# A two-helix minibinder against a DUF1439 protein

How does a small helical protein cover a greasy surface while also meeting the charges along its rim? That was the problem posed by this site on a DUF1439 domain-containing protein from Aliidiomarina, where hydrophobic strands and loops lie beside a helix bearing several acids. Every structure and outcome here was a computed prediction, and nothing was assayed.

The target sequence: MIKLITVVVAGCLMTACAQMGQLINYTISEDELEQLALNELQSTRYQVDFAGLSAALNVDALELDIGQDGDGKVRVRTQSTLNATVFGQQYPVAVDLSMAGAPSYSAEHHAIFIRDLVLEDSSVETGLGSLRLNGLHTEIYRLLHDYLDEHPVYRFDQDDSRYQLLQRLGMDLVVEPGQLRIKSAGREQAQSD

The starting binder, with 63 residues: NHNEEEERKKLIKVYSAIYTKASALLKKLEEDGGGDKEKKKQEKIVFRVAIIVSKAMLIYLLN

Computed backbone of the complex, before any changes:
């Protein structure tokens, strides 16, 4: 009886130690993160009025590609429409961008952002026809860079005890094919507290 | 055609003014460290949109 109880207790302790080394370990699928990011981007509407010019930006579609190329990157593709009106005339501009970056946790914002964005591909189409837009690449990149800097792709609930524990233990973000893994830092036993 | 050339010149003036004003407002916004952070984030993107529209139109009208 005592020897059997000792073995069971030791086995539970060994299992608990493995669990504590992986206390928090879950994934967010590419599709789920894509939906959350799109909802975030569509919640903001921008209007500009300058002496008879009106303009509005709408994000029509967003696609995320997480780790599918095996390079540890998150790729963001957006399809947006920029609608300008000048003296009652509409000038729509379709903007398609593809960028690559890395996920980054912000403790200040309790959120995950995509950082270090590099423009990989773009196209800009206007109702004006012949614009082949070397002069606009920098401005479009700056727009989307500023936009993504201000809009996370995932928000943590500050009242969630799992998140609160991640804050104490440290958070590792791992890019895997088709998903983002969120886990507590796995080296706590080896580190001095 | 004088009418077409006068219309083009008017549009260049309009979009140049929009570009200059949006650029100045963005610069001022980036230099100002205070105020409502959420409003500033929204305004920054709005001014970049105005810059893109006006620059696209100026490229078209000047080529």
């Amino acid at each position: 009886m005592i020897k059997l109880i000792t073995v069971v207790v030791a086995g539970c302790l060994m299992t608990a130690c493995a669990q504590m080394g992986q206390l928090i370990n879950y994934t967010i699928s590419e599709d789920e993160l894509e939906q959350l990011a799109l909802n975030e981007l569509q919640s903001t509407r921008y209007q500009v009025d300058f002496a008879g010019l009106s303009a509005a930006l709408n994000v029509d579609a967003l696609e995320l590609d997480i780790g599918q190329d095996g390079d540890g990157k998150v790729r963001v593709r957006t399809q947006s429409t920029l609608n300008a009106t000048v003296f009652g005339q509409q000038y729509p501009v379709a903007v398609d961008l593809s960028m690559a970056g890395a996920p980054s946790y912000s403790a200040e914002h309790h959120a995950i952002f995509i950082r270090d964005l590099v423009l990989e591909d773009s196209s800009v189409e206007t109702g004006l026809g012949s614009l082949r837009l070397n002069g606009l690449h920098t401005e479009i990149y700056r727009l989307l860079h500023d936009y993504l800097d201000e809009h996370p792709v995932y928000r943590f609930d500050q009242d969630d005890s799992r998140y609160q524990l991640l804050q104490r233990l440290g958070m590792d973000l791992v890019v895997e094919p088709g998903q983002l893994r969120i886990k507590s830092a796995g080296r706590e036993q080896a580190q001095s507290d | 055609n004088h009418n077409e050339e006068e219309e083009r010149k008017k549009l260049i003036k309009v979009y140049s003014a929009i570009y200059t004003k949006a650029s100045a407002l963005l610069k001022k916004l980036e230099e100002d460290g205070g105020g409502d952070k959420e409003k500033k984030k929204q305004e920054k993107i709005v001014f970049r949109v105005a810059i893109i529209v006006s620059k696209a139109m100026l490229i078209y009208l000047l080529n």

Each variant was compared with the template, meaning the best design up to that point.

## The binder's two helices

We began with K21W and I45V. Binder Lys21 lay against target Phe50, and Ile45 against target Tyr46, Leu143 and Tyr147. The variant was predicted to bind worse. It had no reliable pose, so lost packing from the shorter valine was only one possible cause.

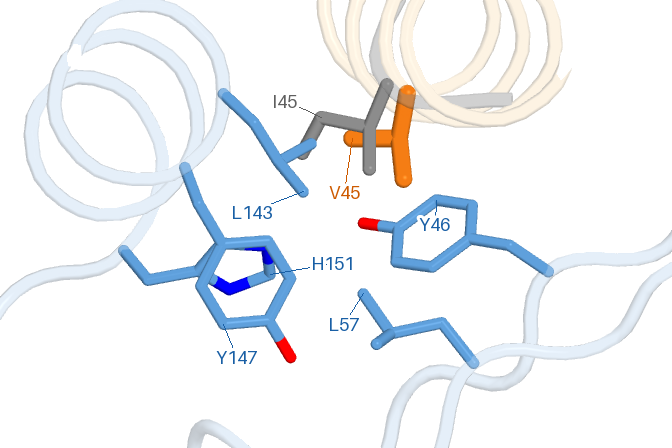
I45V overlaid on the template's pose near target Tyr46, Leu143 and Tyr147, with the old side chain gray, the new one orange and target residues blue. These views use one predicted model apiece and draw its polar contacts as dashes; the text goes by what most predictions agree on, which may be fewer bonds.

Next came V14I and M57L, where Val14 touched target Phe87 and Met57 touched target Tyr91 and Leu128. Predicted affinity was essentially unchanged, and the template stayed. Ile14 kept Phe87, while Leu57 kept only Tyr91, suggesting some tolerance for similar hydrophobes.

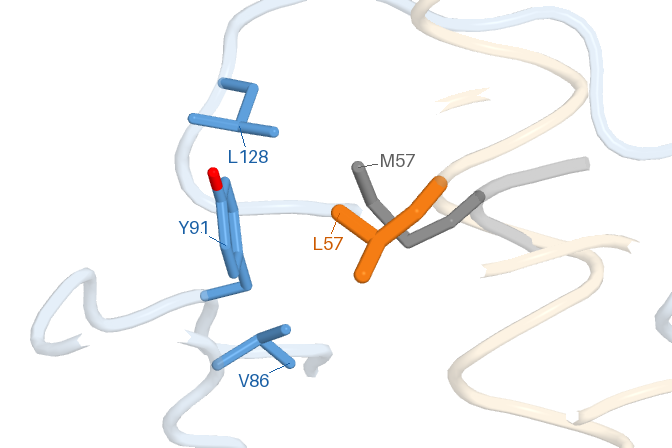
M57L beside target Val86, Tyr91 and Leu128.

E43M and F47A replaced a glutamate with no steady target partner and a phenylalanine resting on target Phe50. Predicted affinity rose, and this became the template. Neither new residue held a lasting contact, and binder Ile18 also left Phe50, so the contacts did not explain the gain.

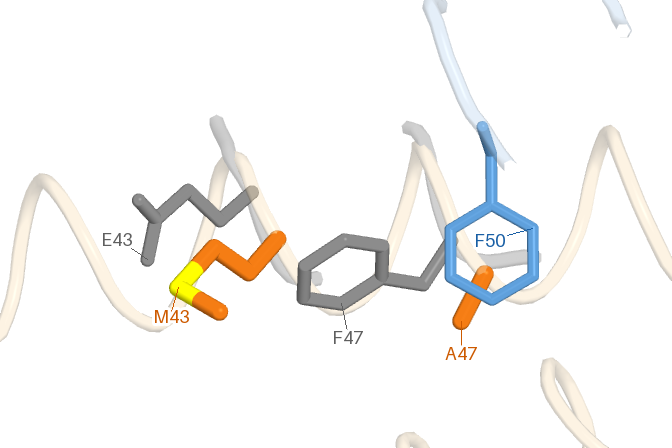
F47A and E43M, shown with target Phe50.

K41E and Y60H altered a lysine salt-bridged to target Glu150 and a tyrosine lying on target Leu128. Predicted binding was weaker. No dependable pose emerged, though placing an acid opposite Glu150 plausibly caused repulsion.

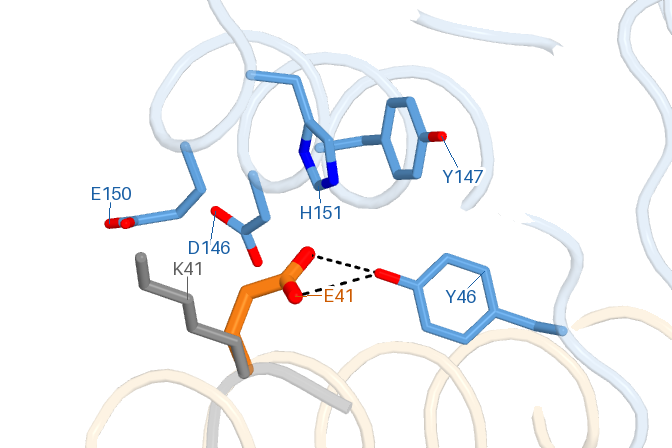
K41E near target Asp146, Tyr147 and Glu150.

## The hydrophobic floor and its edges

Now consider I52L and M57Y. Ile52 sat among target Leu82, Glu139, Ile140 and Leu143, and Met57 against target Tyr91 and Leu128. This variant was predicted to bind far better and became the template. The pose shifted: Leu52 met target Leu136 and Ile140, and Tyr57 met Val93 and Thr126. The binder's first helix gained contacts at target Val86, Phe87 and Tyr91, while its Lys21 and Ala22 left Phe50 and its Tyr15 left Val86. The reshaped side chains probably allowed a snugger seating, though neither could take sole credit.

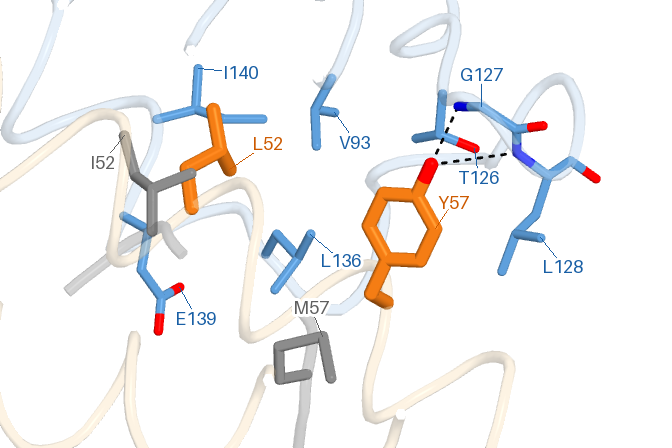
I52L and M57Y among target Val93, Thr126, Leu136 and Ile140.

In the new pose, Lys41 and Ile51 only grazed target Glu150 and Glu139, respectively. With K41G and I51Q, predicted affinity fell sharply. Neither newcomer held a steady contact, and binder Tyr57 and Tyr60 lost target Val93 and Leu128. Glycine may have loosened the helix, disturbing distant packing.

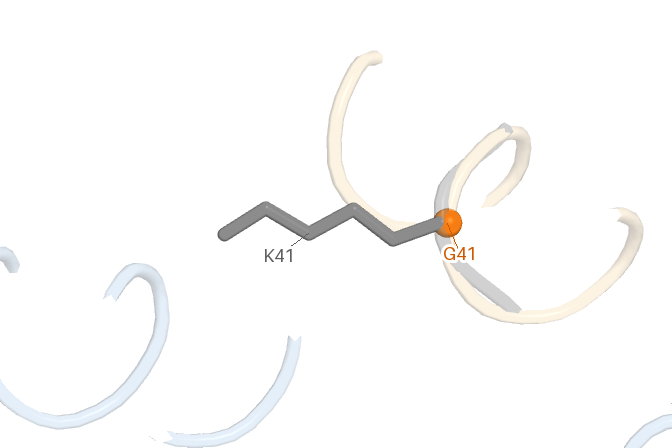
K41G, with the old binder overlaid on the new pose and no target residue close enough to draw.

I18L and K55A changed an isoleucine on target Ala84 and Val86, and a lysine that touched target Leu136 and paired with Glu139. Predicted binding was much weaker. The model found no convincing pose; since alanine cannot form that salt bridge, its loss was a reasonable suspect.

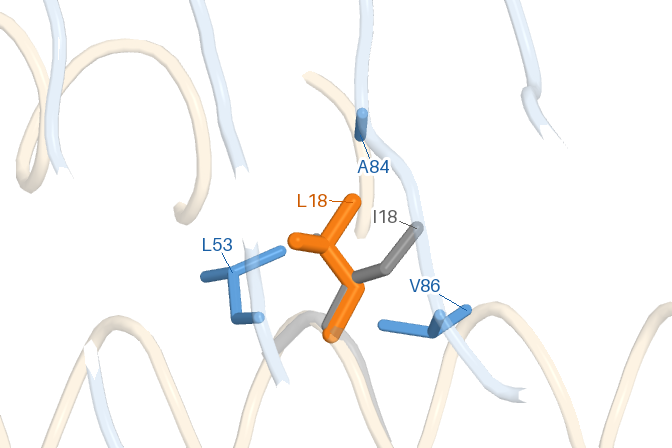
I18L overlaid on the template's pose beside target Leu53, Ala84 and Val86.

Then came L25E and L52K. Leu25 covered target Val48 and Phe50, and Leu52 covered Leu136 and Ile140. The pair was predicted to bind far worse. No pose could be trusted, but burying charges against such greasy partners would carry a heavy desolvation cost.

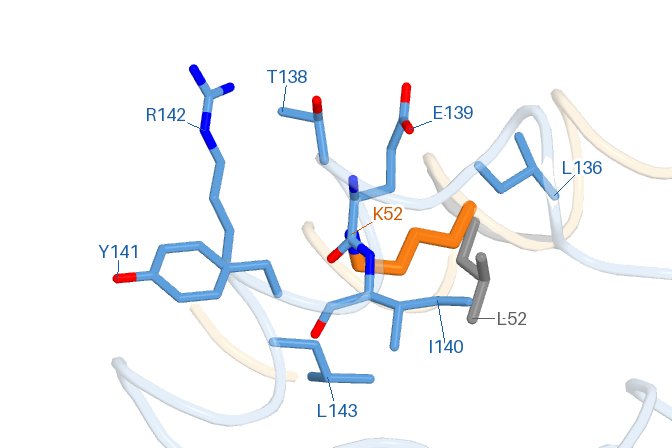
L52K overlaid on the template's pose near target Leu136, Glu139 and Ile140.

## The strand face

By now binder Met43 rested on target Val48, while Leu61 had no consistent partner. With M43V and L61K, predicted affinity was far lower. The placement became uncertain. Valine, short and less suited to helices, may have failed to reach Val48, although the lysine could also have contributed.

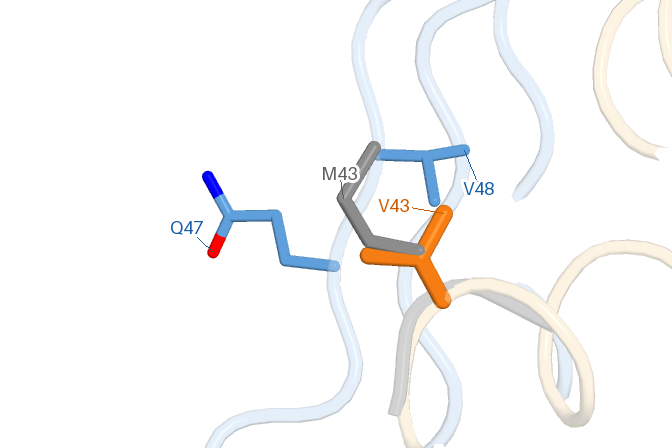
M43V overlaid on the template's pose beside target Gln47 and Val48.

M43F revisited that Val48 contact, together with A50M, whose alanine just brushed target Leu82. Predicted binding held about level, so the template remained. Phe43 touched target Gln47 and Val48, and Met50 reached Leu53, Ala55 and Leu82. Binder Tyr57 gained a hydrogen bond to the target's Val124 backbone but lost Val93, and binder Val49 lost Leu82. Gains and losses apparently cancelled.

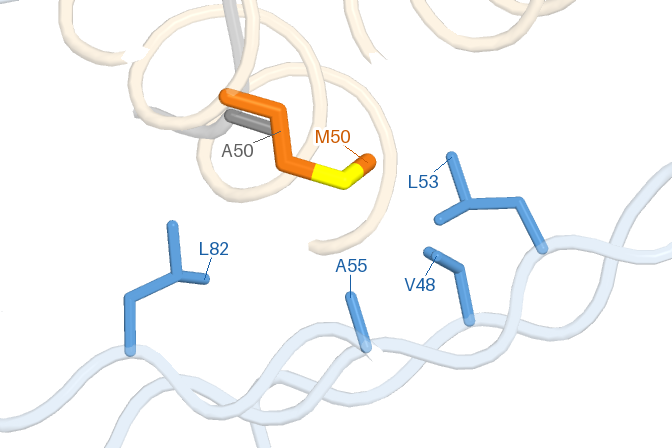
A50M among target Val48, Leu53, Ala55 and Leu82.

L25I and I59Y replaced the leucine on target Val48 and Phe50 and an isoleucine on target Leu136. Predicted affinity dropped steeply. With no reliable pose, we could only infer that altered branching or added bulk fitted poorly, even with largely hydrophobic side chains.

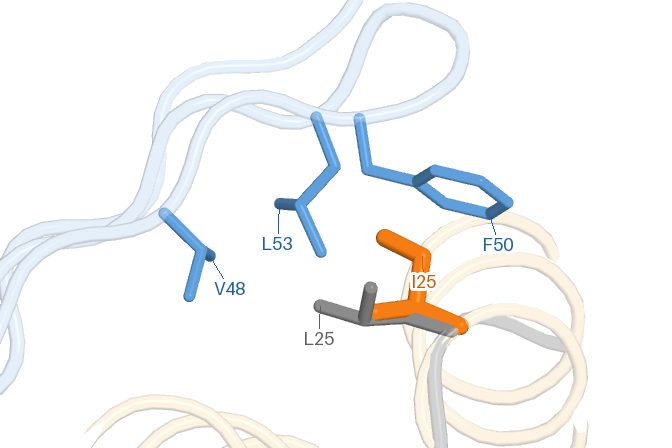
L25I overlaid on the template's pose near target Val48, Phe50 and Leu53.

## The loops and the acidic helix

Binder Val14 touched target Phe87 and Tyr91, while Lys21 lay along target Gly52 and Leu53, hydrogen-bonding to the Ala51 backbone. The variant carrying V14Y and K21L was predicted to bind much worse. Its pose was unresolved. Leucine's side chain cannot donate that hydrogen bond, and tyrosine may have crowded the target's rings.

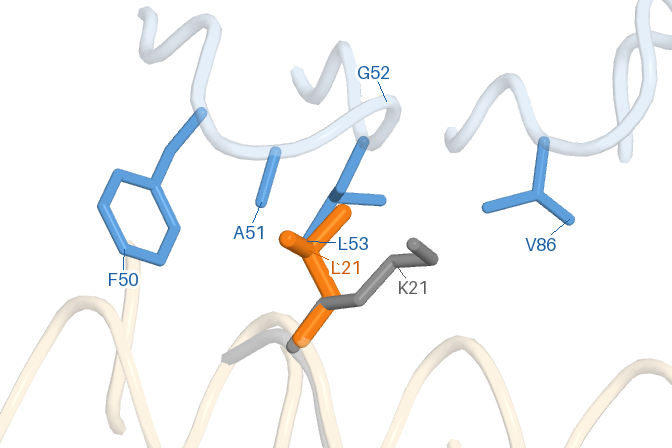
K21L overlaid on the template's pose beside target Ala51, Gly52 and Leu53.

K21L, removing the same backbone bond, was also paired with R48F. Arg48 lay against target Leu143 and the like-charged Arg142, and formed a salt bridge with Asp146. Predicted binding was far weaker. Again no pose was dependable. Any relief of repulsion was probably outweighed by lost polar bonds, though neither replacement was tested alone.

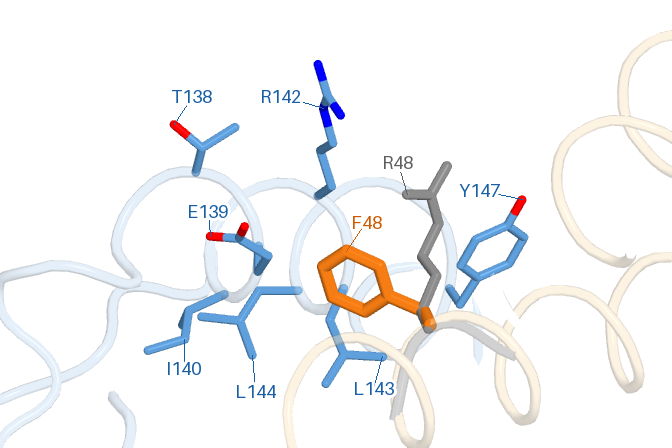
R48F overlaid on the template's pose near target Glu139, Arg142 and Leu143.

L52Y and Y57M exchanged the leucine on target Leu136 and Ile140 and the tyrosine on target Val93 and Thr126. Predicted affinity fell a long way. Tyr52 touched Leu143 and hydrogen-bonded to Glu139, and Met57 kept only Thr126. Binder Arg48 and Lys55 both lost their salt bridges, suggesting that the bulky ring disturbed the charged rim.

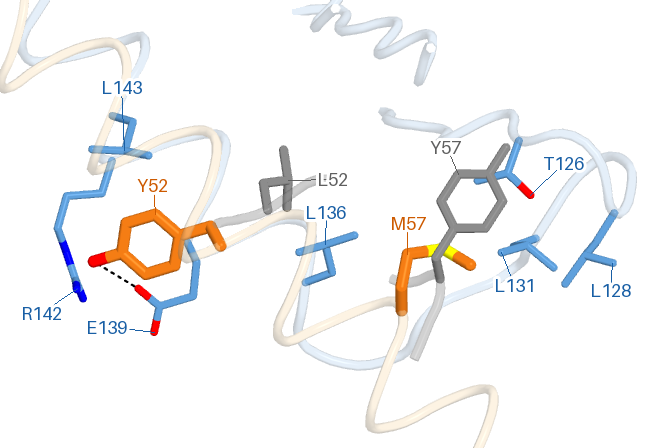
L52Y and Y57M among target Thr126, Leu136, Glu139 and Leu143.

Q42K and Y60Q changed a glutamine on target Thr44 and Tyr46 and a tyrosine on target Leu128 and Leu131. Predicted affinity was much lower. Lys42 kept only Tyr46. Gln60 still touched both leucines and added hydrogen bonds to target Thr126 and the Gly129 backbone. Those bonds perhaps could not replace a ring's broad cover, a reading consistent with the earlier histidine variant.

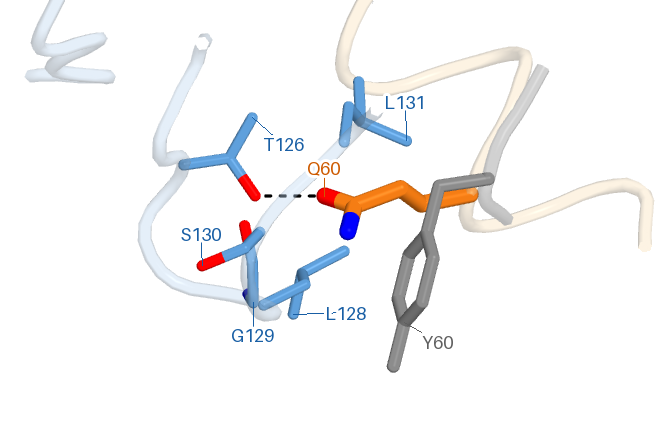
Y60Q beside target Thr126, Leu128, Gly129 and Leu131.

## The whole interface

The best design carried E43M, F47A, I52L and M57Y. It was predicted to bind far better than the start, with a confidently modelled interface.

Its sequence: NHNEEEERKKLIKVYSAIYTKASALLKKLEEDGGGDKEKKKQMKIVARVAILVSKAYLIYLLN

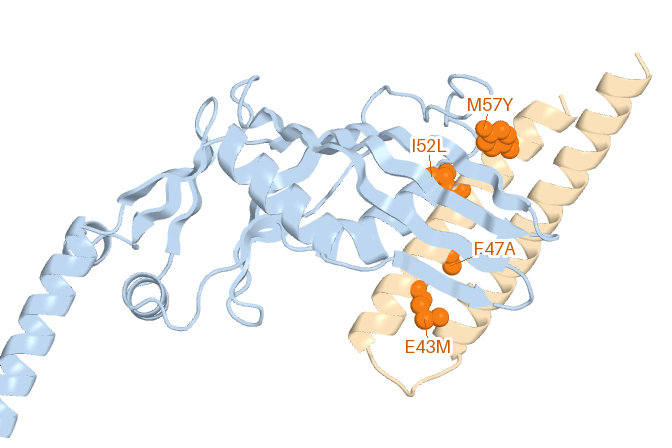
The final complex, with the target pale blue, the binder pale orange and side chains that differ from the start as orange spheres.

So what did this target want? Because replacements came in pairs, the lessons for single positions remained inferences. The predictions favored an aliphatic core, with binder Val49, Leu52, Val53 and Ile59 covering target Leu82, Leu136, Ile140 and Leu143, and binder Val14, Ile18 and Leu25 along the strands and loops. They favored tyrosines at binder positions 57 and 60, facing target Val93, Thr126, Leu128 and Leu131, and a large hydrophobe at 43, with alanine sufficing at 47.

At the rim, they favored keeping binder Arg48 and Lys55 opposite target Asp146 and Glu139, and Lys21 at the Ala51 backbone. They argued against charges on the greasy patches, bulky rings at binder positions 14, 52 and 59, glycine or an acid at 41, and giving up hydrophobic cover for extra hydrogen bonds.